# Mutating a nanobody against a fructose phosphotransferase

The nanobody in this study covered a largely helical surface of protein-N(pi)-phosphohistidine--D-fructose phosphotransferase, where nonpolar and aromatic side chains gave way to glutamates and lysines. The target sequence may represent just one domain of that protein.

Target: MKIVGVAACITGVAHTYMAQEAIEQECKKRGYDVKVETQGGMGIENELSEDEIAEADVVILAIAIGIEGVERFEDKEDAGLVISLNPAEVVRDPAAIIDRAEKLAS

Starting nanobody: QVQLQESGGGLVQAGGSLRLSCKASGIVFLIKYTTWYRQAPGKERELVALILPNGDGATVDSVKGRFTISRDNVQNTVYLEMNNLKPEDTAVYYCNARLFGSTETYWGQGTQVTVSS

In silico complex, binder last:
């Protein structure tokens, strides 16, 4: 399974990285391909390409603020393949979020 | 390569304090951030705290105000200060290091924390 995501948090870089870490570690534990872009005070890091988004089975938007390039996800959103949530939610229970992603892709 | 070794675990009464240490060795300059995780018996491993090399760190909401993450750059050691401990904090605590330019991570062996009522 291929998962891409964006993490963007109001409170700072460490919280943004916590959301990224939570998604990536759970995907790695399950043997899934994963790439999570971060947006914040350091700018865009680990930026997702259009091809990477197109090849993904599910998109996870772990965001608490508006992000640059949100239109990149319109096709996945129209297909019902986007999970949007607050970064704190993914940190609290990453297994539940990846379980939701599996159900969407099935 | 990076090796991590946790220490400072033990048995403590509720309301007590412990300081866990995570000493890094090897190619430590490649570490992007260090994370503390914990795993209680019969439960999934969960993220507790994260710290960057510059000392910027954060904890999860469930331990905010009780746990503090910090580091000593001279000793290449990350600390988790745990105050006002509760029985639900009982777990094996692991540190993990993520490297720059990679999704590779390295785990320590874990240190047991037991909080009795």
């Amino acid at each position: 399974m291929k998962i891409v995501g964006v993490a963007a948090c109001i409170t700072g870089v460490a919280h943004t990285y916590m959301a990224q870490e939570a998604i990536e570690q759970e995907c790695k534990k399950r043997g899934y391909d994963v790439k999570v872009e971060t947006q914040g005070g350091m700018g865009i890091e680990n930026e997702l390409s259009e091809d990477e988004i197109a090849e993904a089975d599910v998109v996870i938007l772990a965001i608490a603020i508006g992000i640059e390039g949100v239109e990149r996800f319109e096709d996945k959103e129209d297909a019902g393949l986007v999970i949007s949530l607050n970064p704190a939610e993914v940190v609290r229970d990453p297994a539940a979020i990846i379980d939701r992603a599996e159900k969407l892709a099935s | 390569q990076v090796q991590l070794q946790e220490s400072g675990g033990g048995l403590v009464q509720a309301g007590g304090s412990l300081r866990l240490s995570c000493k890094a060795s090897g190619i430590v300059f490649l570490i992007k951030y260090t994370t503390w995780y914990r795993q209680a018996p019969g439960k999934e491993r969960e993220l507790v705290a994260l710290i960057l090399p510059n000392g910027d760190g954060a904890t999860v909401d469930s331990v905010k105000g009780r746990f503090t993450i910090s580091r000593d750059n001279v000793q290449n050691t990350v600390y988790l200060e745990m105050n006002n401990l509760k029985p639900e904090d009982t777990a094996v605590y692991y540190c993990n290091a993520r490297l720059f330019g990679s999704t590779e991570t390295y785990w320590g062996q874990g240190t047991q924390v037991t909080v009795s009522s």

Every structure and every effect on binding below was computed, not measured. Residues are numbered sequentially along each chain, without an antibody numbering scheme.

In the starting model, the nanobody's CDR2 residues L50, L52 and A58 lay over the target stretch from V13 to M18, and K32 and Y33 of CDR1 rested against target Y17. The binder's Y33 and framework Y37 hydrogen-bonded to target E21, while framework L47 leaned on target M18 and E21. Salt bridges joined binder R98 to target E24 and binder E44 to target K29.

Each mutant was built on the best design so far, called the baseline, and compared with it. All mutations were in the nanobody.

## 1. L52V and G57S

With L52V and G57S set against the starting baseline, the predicted advantage in binding went to the mutant. In CDR2, L52 had lain against target V13, A14 and Y17, and the shorter valine kept V13 and Y17. G57 had grazed target A14, and serine also brushed H15.

The binder's unmutated D56 now nestled against target V13 and hydrogen-bonded to the backbone of V13 and A14. Exposed backbone amides near the start of a helix are good partners for aspartate, so the gain may have come from the loop settling there. Neither mutation was tested alone, and both were carried forward.

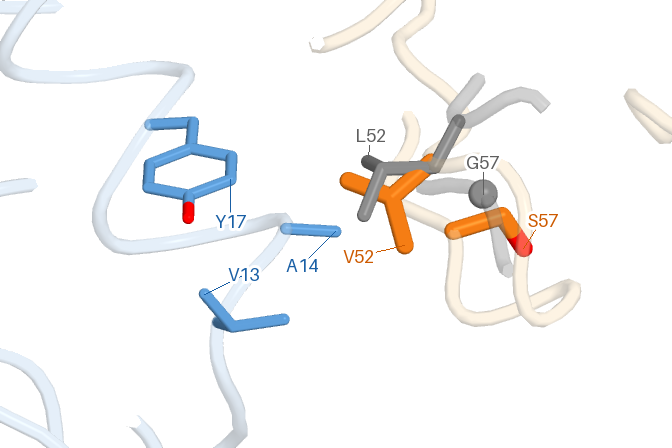
L52V and G57S near target V13, A14 and Y17, with old side chains in gray, new ones in orange and target residues in blue. Throughout, dashed lines are the polar contacts of just the one model drawn; the discussion ignores those that don't recur across predictions.

## 2. S57T

After S57T, the binder was predicted to hold the target about as tightly as the baseline did. Threonine, like serine, only skimmed target A14 and H15, so its extra methyl group apparently found little to do. S57 stayed.

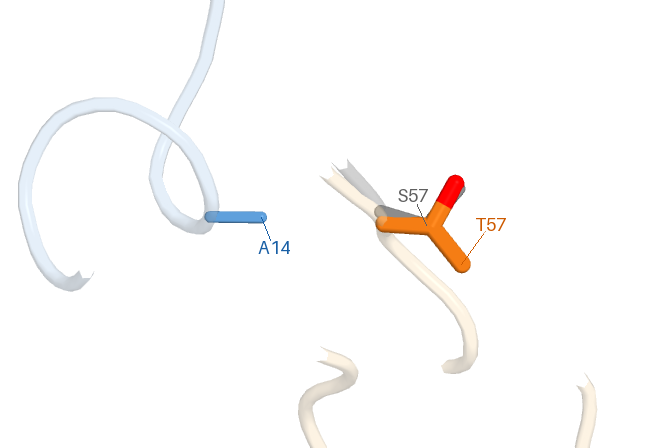
S57T beside target A14.

## 3. A58R

What A58R did to predicted binding, relative to the baseline, was reduce it. The CDR2 alanine had sat against target A14, H15 and M18. Arginine kept those contacts and added a hydrogen bond to target T11, but fitting a long, charged side chain into this spot may have cost more than the bond returned. The mutation was dropped.

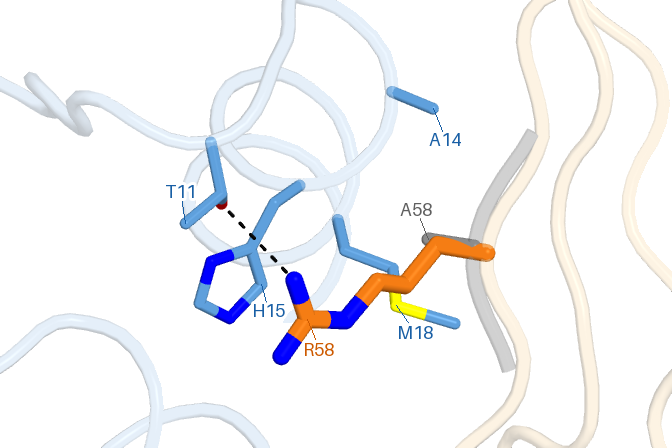
A58R among target T11, A14, H15 and M18.

## 4. L50Y and R98K

Between the L50Y and R98K mutant and the baseline, predicted binding favored the baseline by a wide margin. L50 had rested on target A14, Y17 and M18, and R98 in CDR3 had paired with target E24. The mutant could not be placed reliably on the target, so its contacts were unknown. Tyrosine may have crowded the leucine's site, or lysine may have been a poorer partner for the glutamate. Neither was kept.

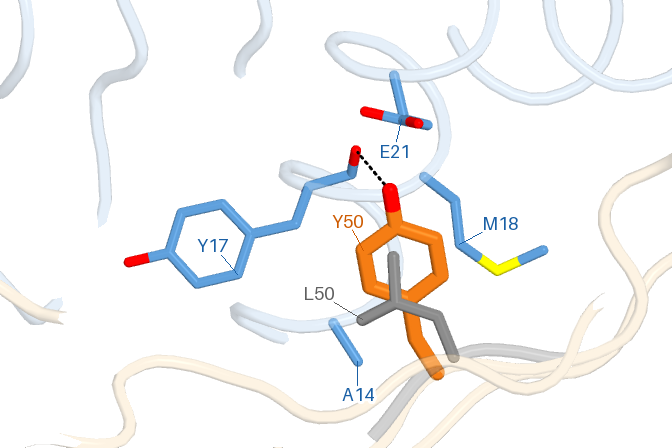
L50Y with target A14, Y17, M18 and E21.

## 5. A58T and T103D

With A58T and T103D, the modelled grip on the target was about the same as the baseline's. Threonine at 58 retained alanine's contacts with target A14, H15 and M18. In CDR3, T103 had lightly touched target E24 and K28, and aspartate put a negative charge close to E24.

Elsewhere, binder R98 gained a salt bridge to target E21, and binder L47 lost contact with target M18. Gains and losses may have cancelled, and the baseline stood.

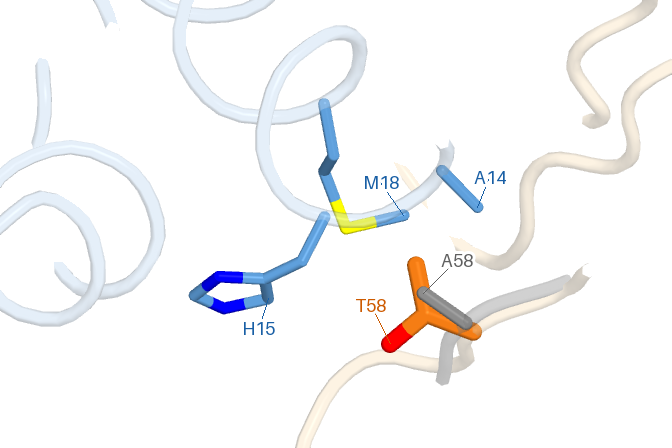
A58T against target A14, H15 and M18.

## 6. Y33S

The effect of Y33S was to lower predicted binding relative to the baseline. The CDR1 tyrosine had pressed against target Y17 and E21 and hydrogen-bonded to E21, whereas serine scarcely reached Y17. A new salt bridge from binder R98 to target E21 did not make up the difference. Serine has a hydroxyl too, but probably lacked the reach and surface that the ring provided. Y33 was retained.

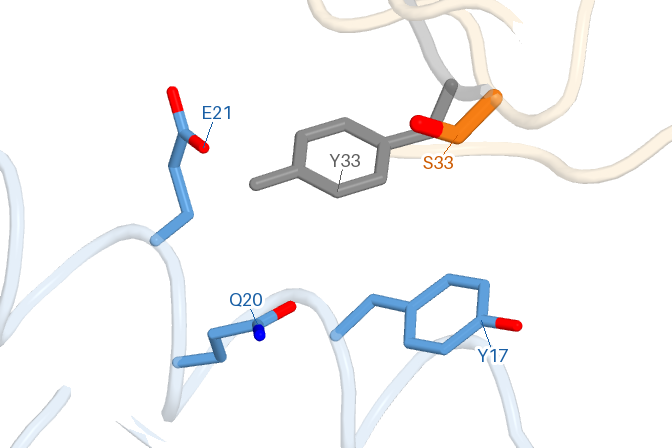
Y33S near target Y17, Q20 and E21.

## 7. D56W and A58P

For D56W and A58P versus the baseline, the baseline had a large advantage in predicted binding. No dependable arrangement of the complex emerged. Tryptophan could not have accepted the hydrogen bonds that D56 took from the backbone of target V13 and A14. Proline, replacing the alanine against target A14, H15 and M18, may also have distorted CDR2. Either could explain the result, and both were discarded.

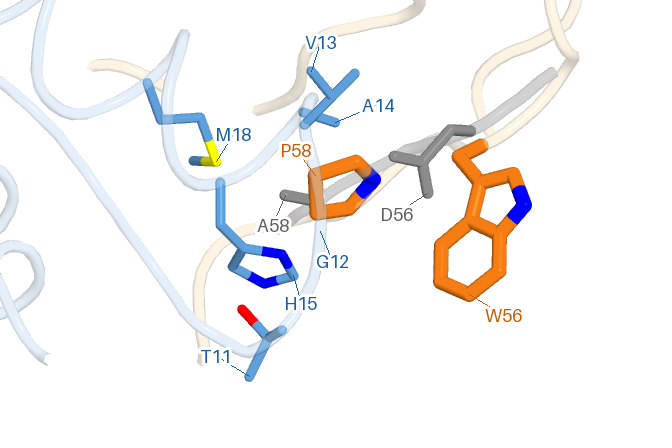
D56W and A58P with target T11, G12, V13, A14, H15 and M18.

## 8. N96T

After N96T, the binder was expected to hold the target more tightly than the baseline did. N96, at the base of CDR3, had only grazed target E21, and threonine made no consistent contact with the target. Binder L47 also lost its contact with E21.

The contacts did not explain the gain. Threonine favors extended backbone shapes and might have steadied the base of the loop, but that is conjecture. N96T joined the baseline.

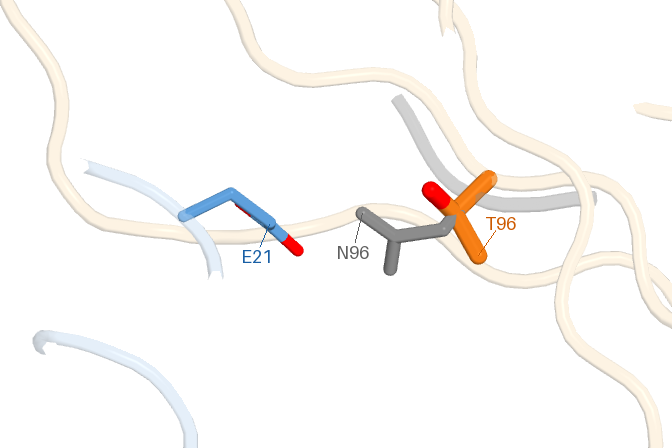
N96T near target E21.

## 9. K32I and V52F

Together, K32I and V52F sharply reduced predicted binding relative to the baseline. K32 had lain along target Y17, and V52 had touched target V13 and Y17, but the mutant gave no trustworthy model of the complex. Phenylalanine may have been too bulky where leucine and valine had fitted, or branched isoleucine may have been a poor substitute for the flexible lysine. The baseline was unchanged.

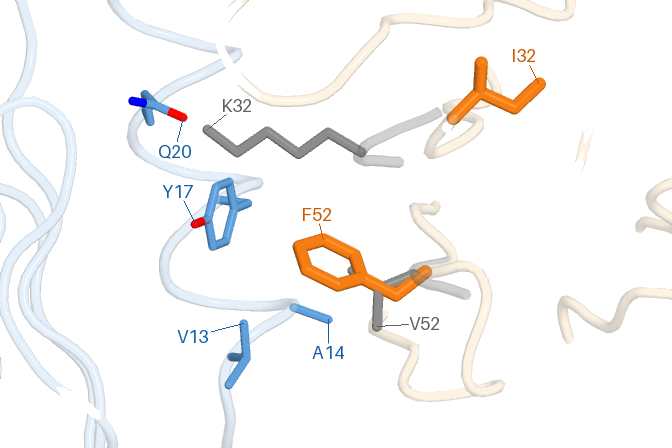
K32I and V52F around target V13, A14, Y17 and Q20.

## 10. L50F and S57A

Comparing L50F and S57A with the baseline, predicted binding came out heavily on the baseline's side. The mutant's position on the target was left uncertain. S57 had made only glancing contact with target A14 and H15, whereas L50 was seated on target A14, Y17 and M18. The rigid ring at 50 was therefore the likelier cause, although it was not isolated. Both mutations were set aside.

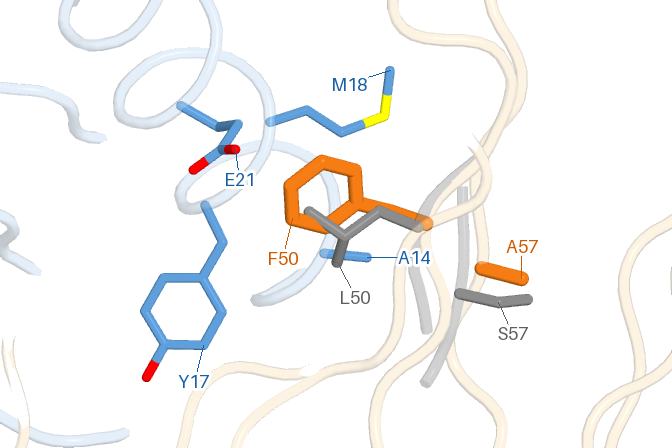
L50F and S57A with target A14, Y17, M18 and E21.

## 11. A58I

After A58I, the binder was predicted to hold the target more loosely than the baseline did. Isoleucine touched the same target residues as alanine, A14, H15 and M18, and binder V60 gained contact with M18. The contacts alone did not account for the loss. Since arginine had also fared worse here and the smaller threonine had appeared in a tie, limited room was a reasonable inference. The baseline kept its alanine.

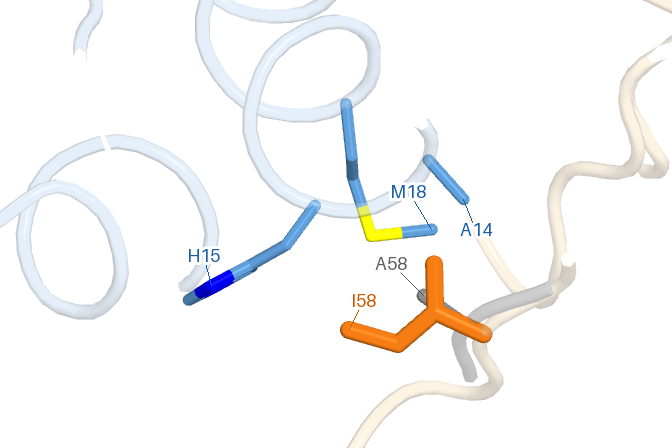
A58I against target A14, H15 and M18.

## 12. L50K and T103E

What L50K and T103E did to computed binding was cut it far below the baseline's. The complex could not be modelled with confidence. Lysine would have brought a charge into the leucine's largely nonpolar site on target A14, Y17 and M18.

In the baseline, T103 now hydrogen-bonded through its backbone to target K28. Glutamate could in principle have done the same, and aspartate at 103 had been part of a tie, so suspicion fell mainly on position 50. Neither mutation went forward.

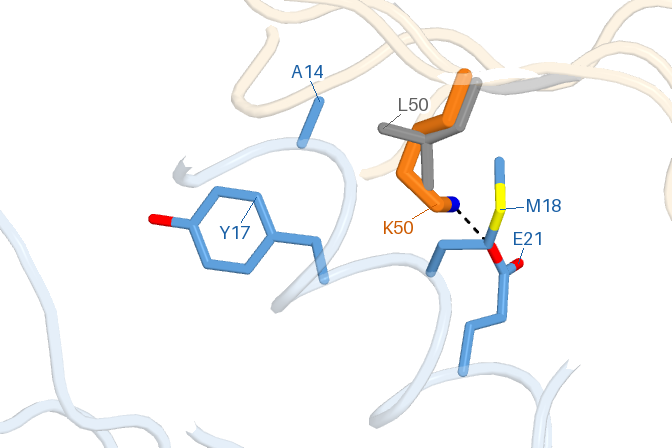
L50K with target A14, Y17, M18 and E21.

## 13. Y33N and T105S

With Y33N and T105S set against the baseline, the baseline came out ahead in predicted binding. Asparagine still touched target Y17 but lost the tyrosine's packing and hydrogen bond with target E21. In CDR3, T105 had hydrogen-bonded to target Q25, whereas serine only brushed target E21 and Q25. The loss at 33 echoed Y33S, though either mutation could have contributed. Both were dropped.

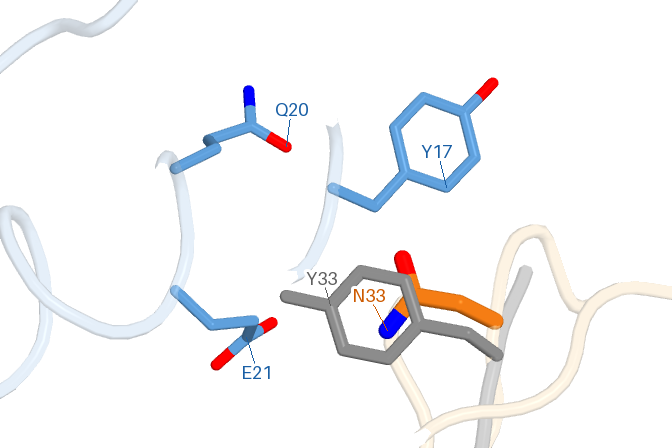
Y33N near target Y17, Q20 and E21.

## 14. A58G and T103I

Carrying A58G and T103I, the binder was predicted to hold on more tightly than the baseline did. Glycine reduced alanine's snug contact with target A14, H15 and M18 to a light touch. Isoleucine at 103 lost the backbone hydrogen bond to target K28 and instead grazed target K28 and V34.

These lighter contacts offered no clear explanation. Glycine may have eased crowding, in keeping with the results for large residues at 58, or isoleucine may have suited the nonpolar valine and lysine stem. The pair was carried forward, with the credit undivided.

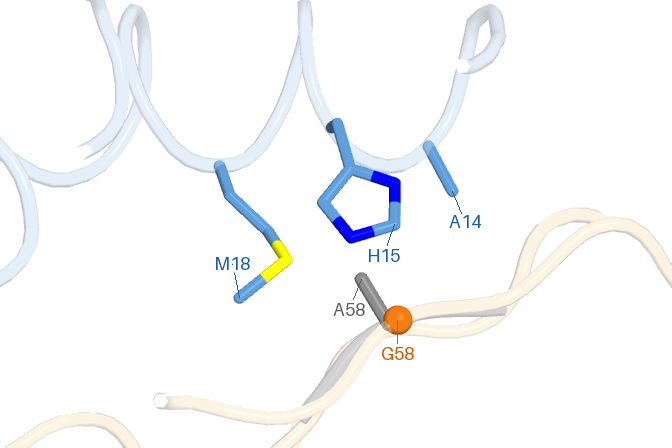
A58G beside target A14, H15 and M18.

## 15. L50F and T59K

The L50F and T59K mutant showed a steep fall in predicted binding relative to the baseline. It yielded no reliable binding geometry. T59 in CDR2 had only skimmed target H15 and M18, while L50 had remained seated on target A14, Y17 and M18. Phenylalanine at 50 had now fared badly alongside different partner mutations, which strengthened the inference that it fitted poorly. The baseline stood.

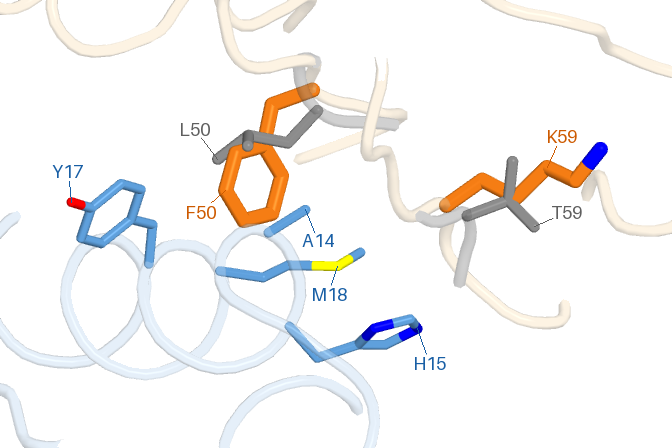
L50F and T59K with target A14, H15, Y17 and M18.

## 16. D56E

D56E versus the baseline was a tie in predicted binding. Aspartate had touched target V13 and A14 and hydrogen-bonded to their backbone, while the longer glutamate kept only the contact with V13. The contacts did not explain why this cost so little, although the retained negative charge may still have suited the start of the helix. D56 stayed.

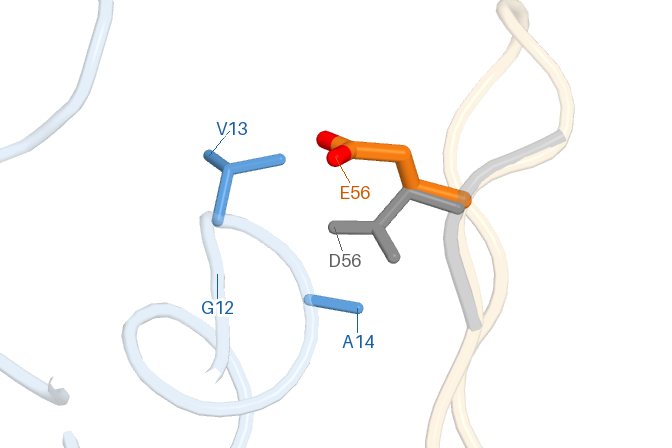
D56E beside target G12, V13 and A14.

## 17. K32W and Y33F

After K32W and Y33F, the binder was predicted to hold the target far more loosely than the baseline did. K32 had lain along target Y17 and, in this baseline, hydrogen-bonded to target Q20, but tryptophan found no stable contact. Phenylalanine at 33 stayed against Y17 but lost both the packing and the hydroxyl's hydrogen bond with target E21. Binder D56 also stopped packing against target A14. Losing polar anchors across CDR1 probably hurt, though the mutations' shares could not be separated. Neither was kept.

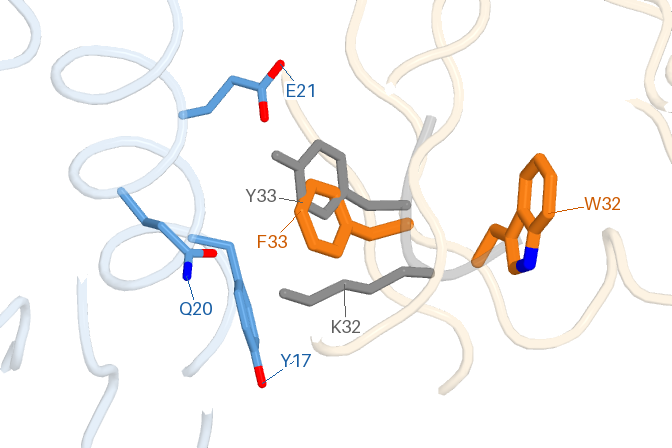
K32W and Y33F near target Y17, Q20 and E21.

## The final design

The best design was mutant 14, which carried L52V, G57S, A58G, N96T and T103I. Its predicted binding was far better than the starting nanobody's, and its interface was modelled with confidence.

Final nanobody: QVQLQESGGGLVQAGGSLRLSCKASGIVFLIKYTTWYRQAPGKERELVALIVPNGDSGTVDSVKGRFTISRDNVQNTVYLEMNNLKPEDTAVYYCTARLFGSIETYWGQGTQVTVSS

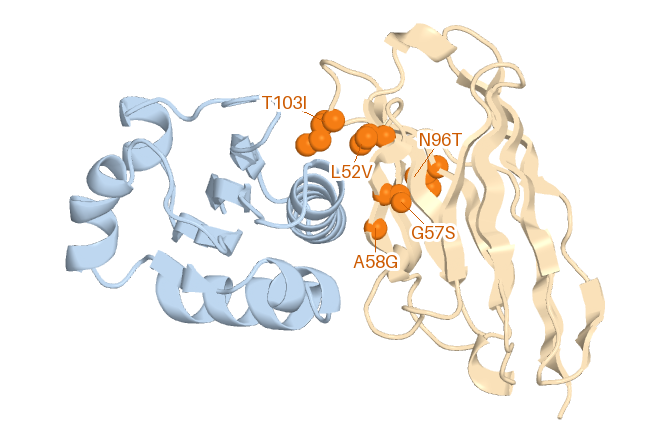
The final complex, with the target in pale blue, the binder in pale orange and the side chains that differ from the start as orange spheres.

## What this target wants from a binder

Over target V13, A14, Y17 and M18, the predictions favored moderately sized aliphatic side chains: leucine at binder position 50 and valine at 52. Every mutant with a ring or a charge at 50 fared far worse, although each carried a second mutation. Position 58 appeared to need a small residue, with glycine in the best design. An acidic residue suited 56, where aspartate met the backbone of target V13 and A14 and glutamate did about as well.

At target E21, the predictions favored the reach and hydroxyl of binder Y33, supported by Y37 and L47. Binder K32 lay along target Y17 and bonded to Q20. Farther along the final interface, binder R98, E104 and E44 paired with target E24, K28 and K29 respectively, although E44 also sat near the like-charged target E26. Binder T105 bonded to target Q25. Most of these outer contacts were never tested individually. Threonine at 96 was favored without any steady contact, and serine at 57 and isoleucine at 103 arrived only within paired mutations.

Overall, the predictions favored keeping L50, Y33 and K32, and avoiding bulky side chains at 52, 56 and 58, even where they seemed to offer extra contact.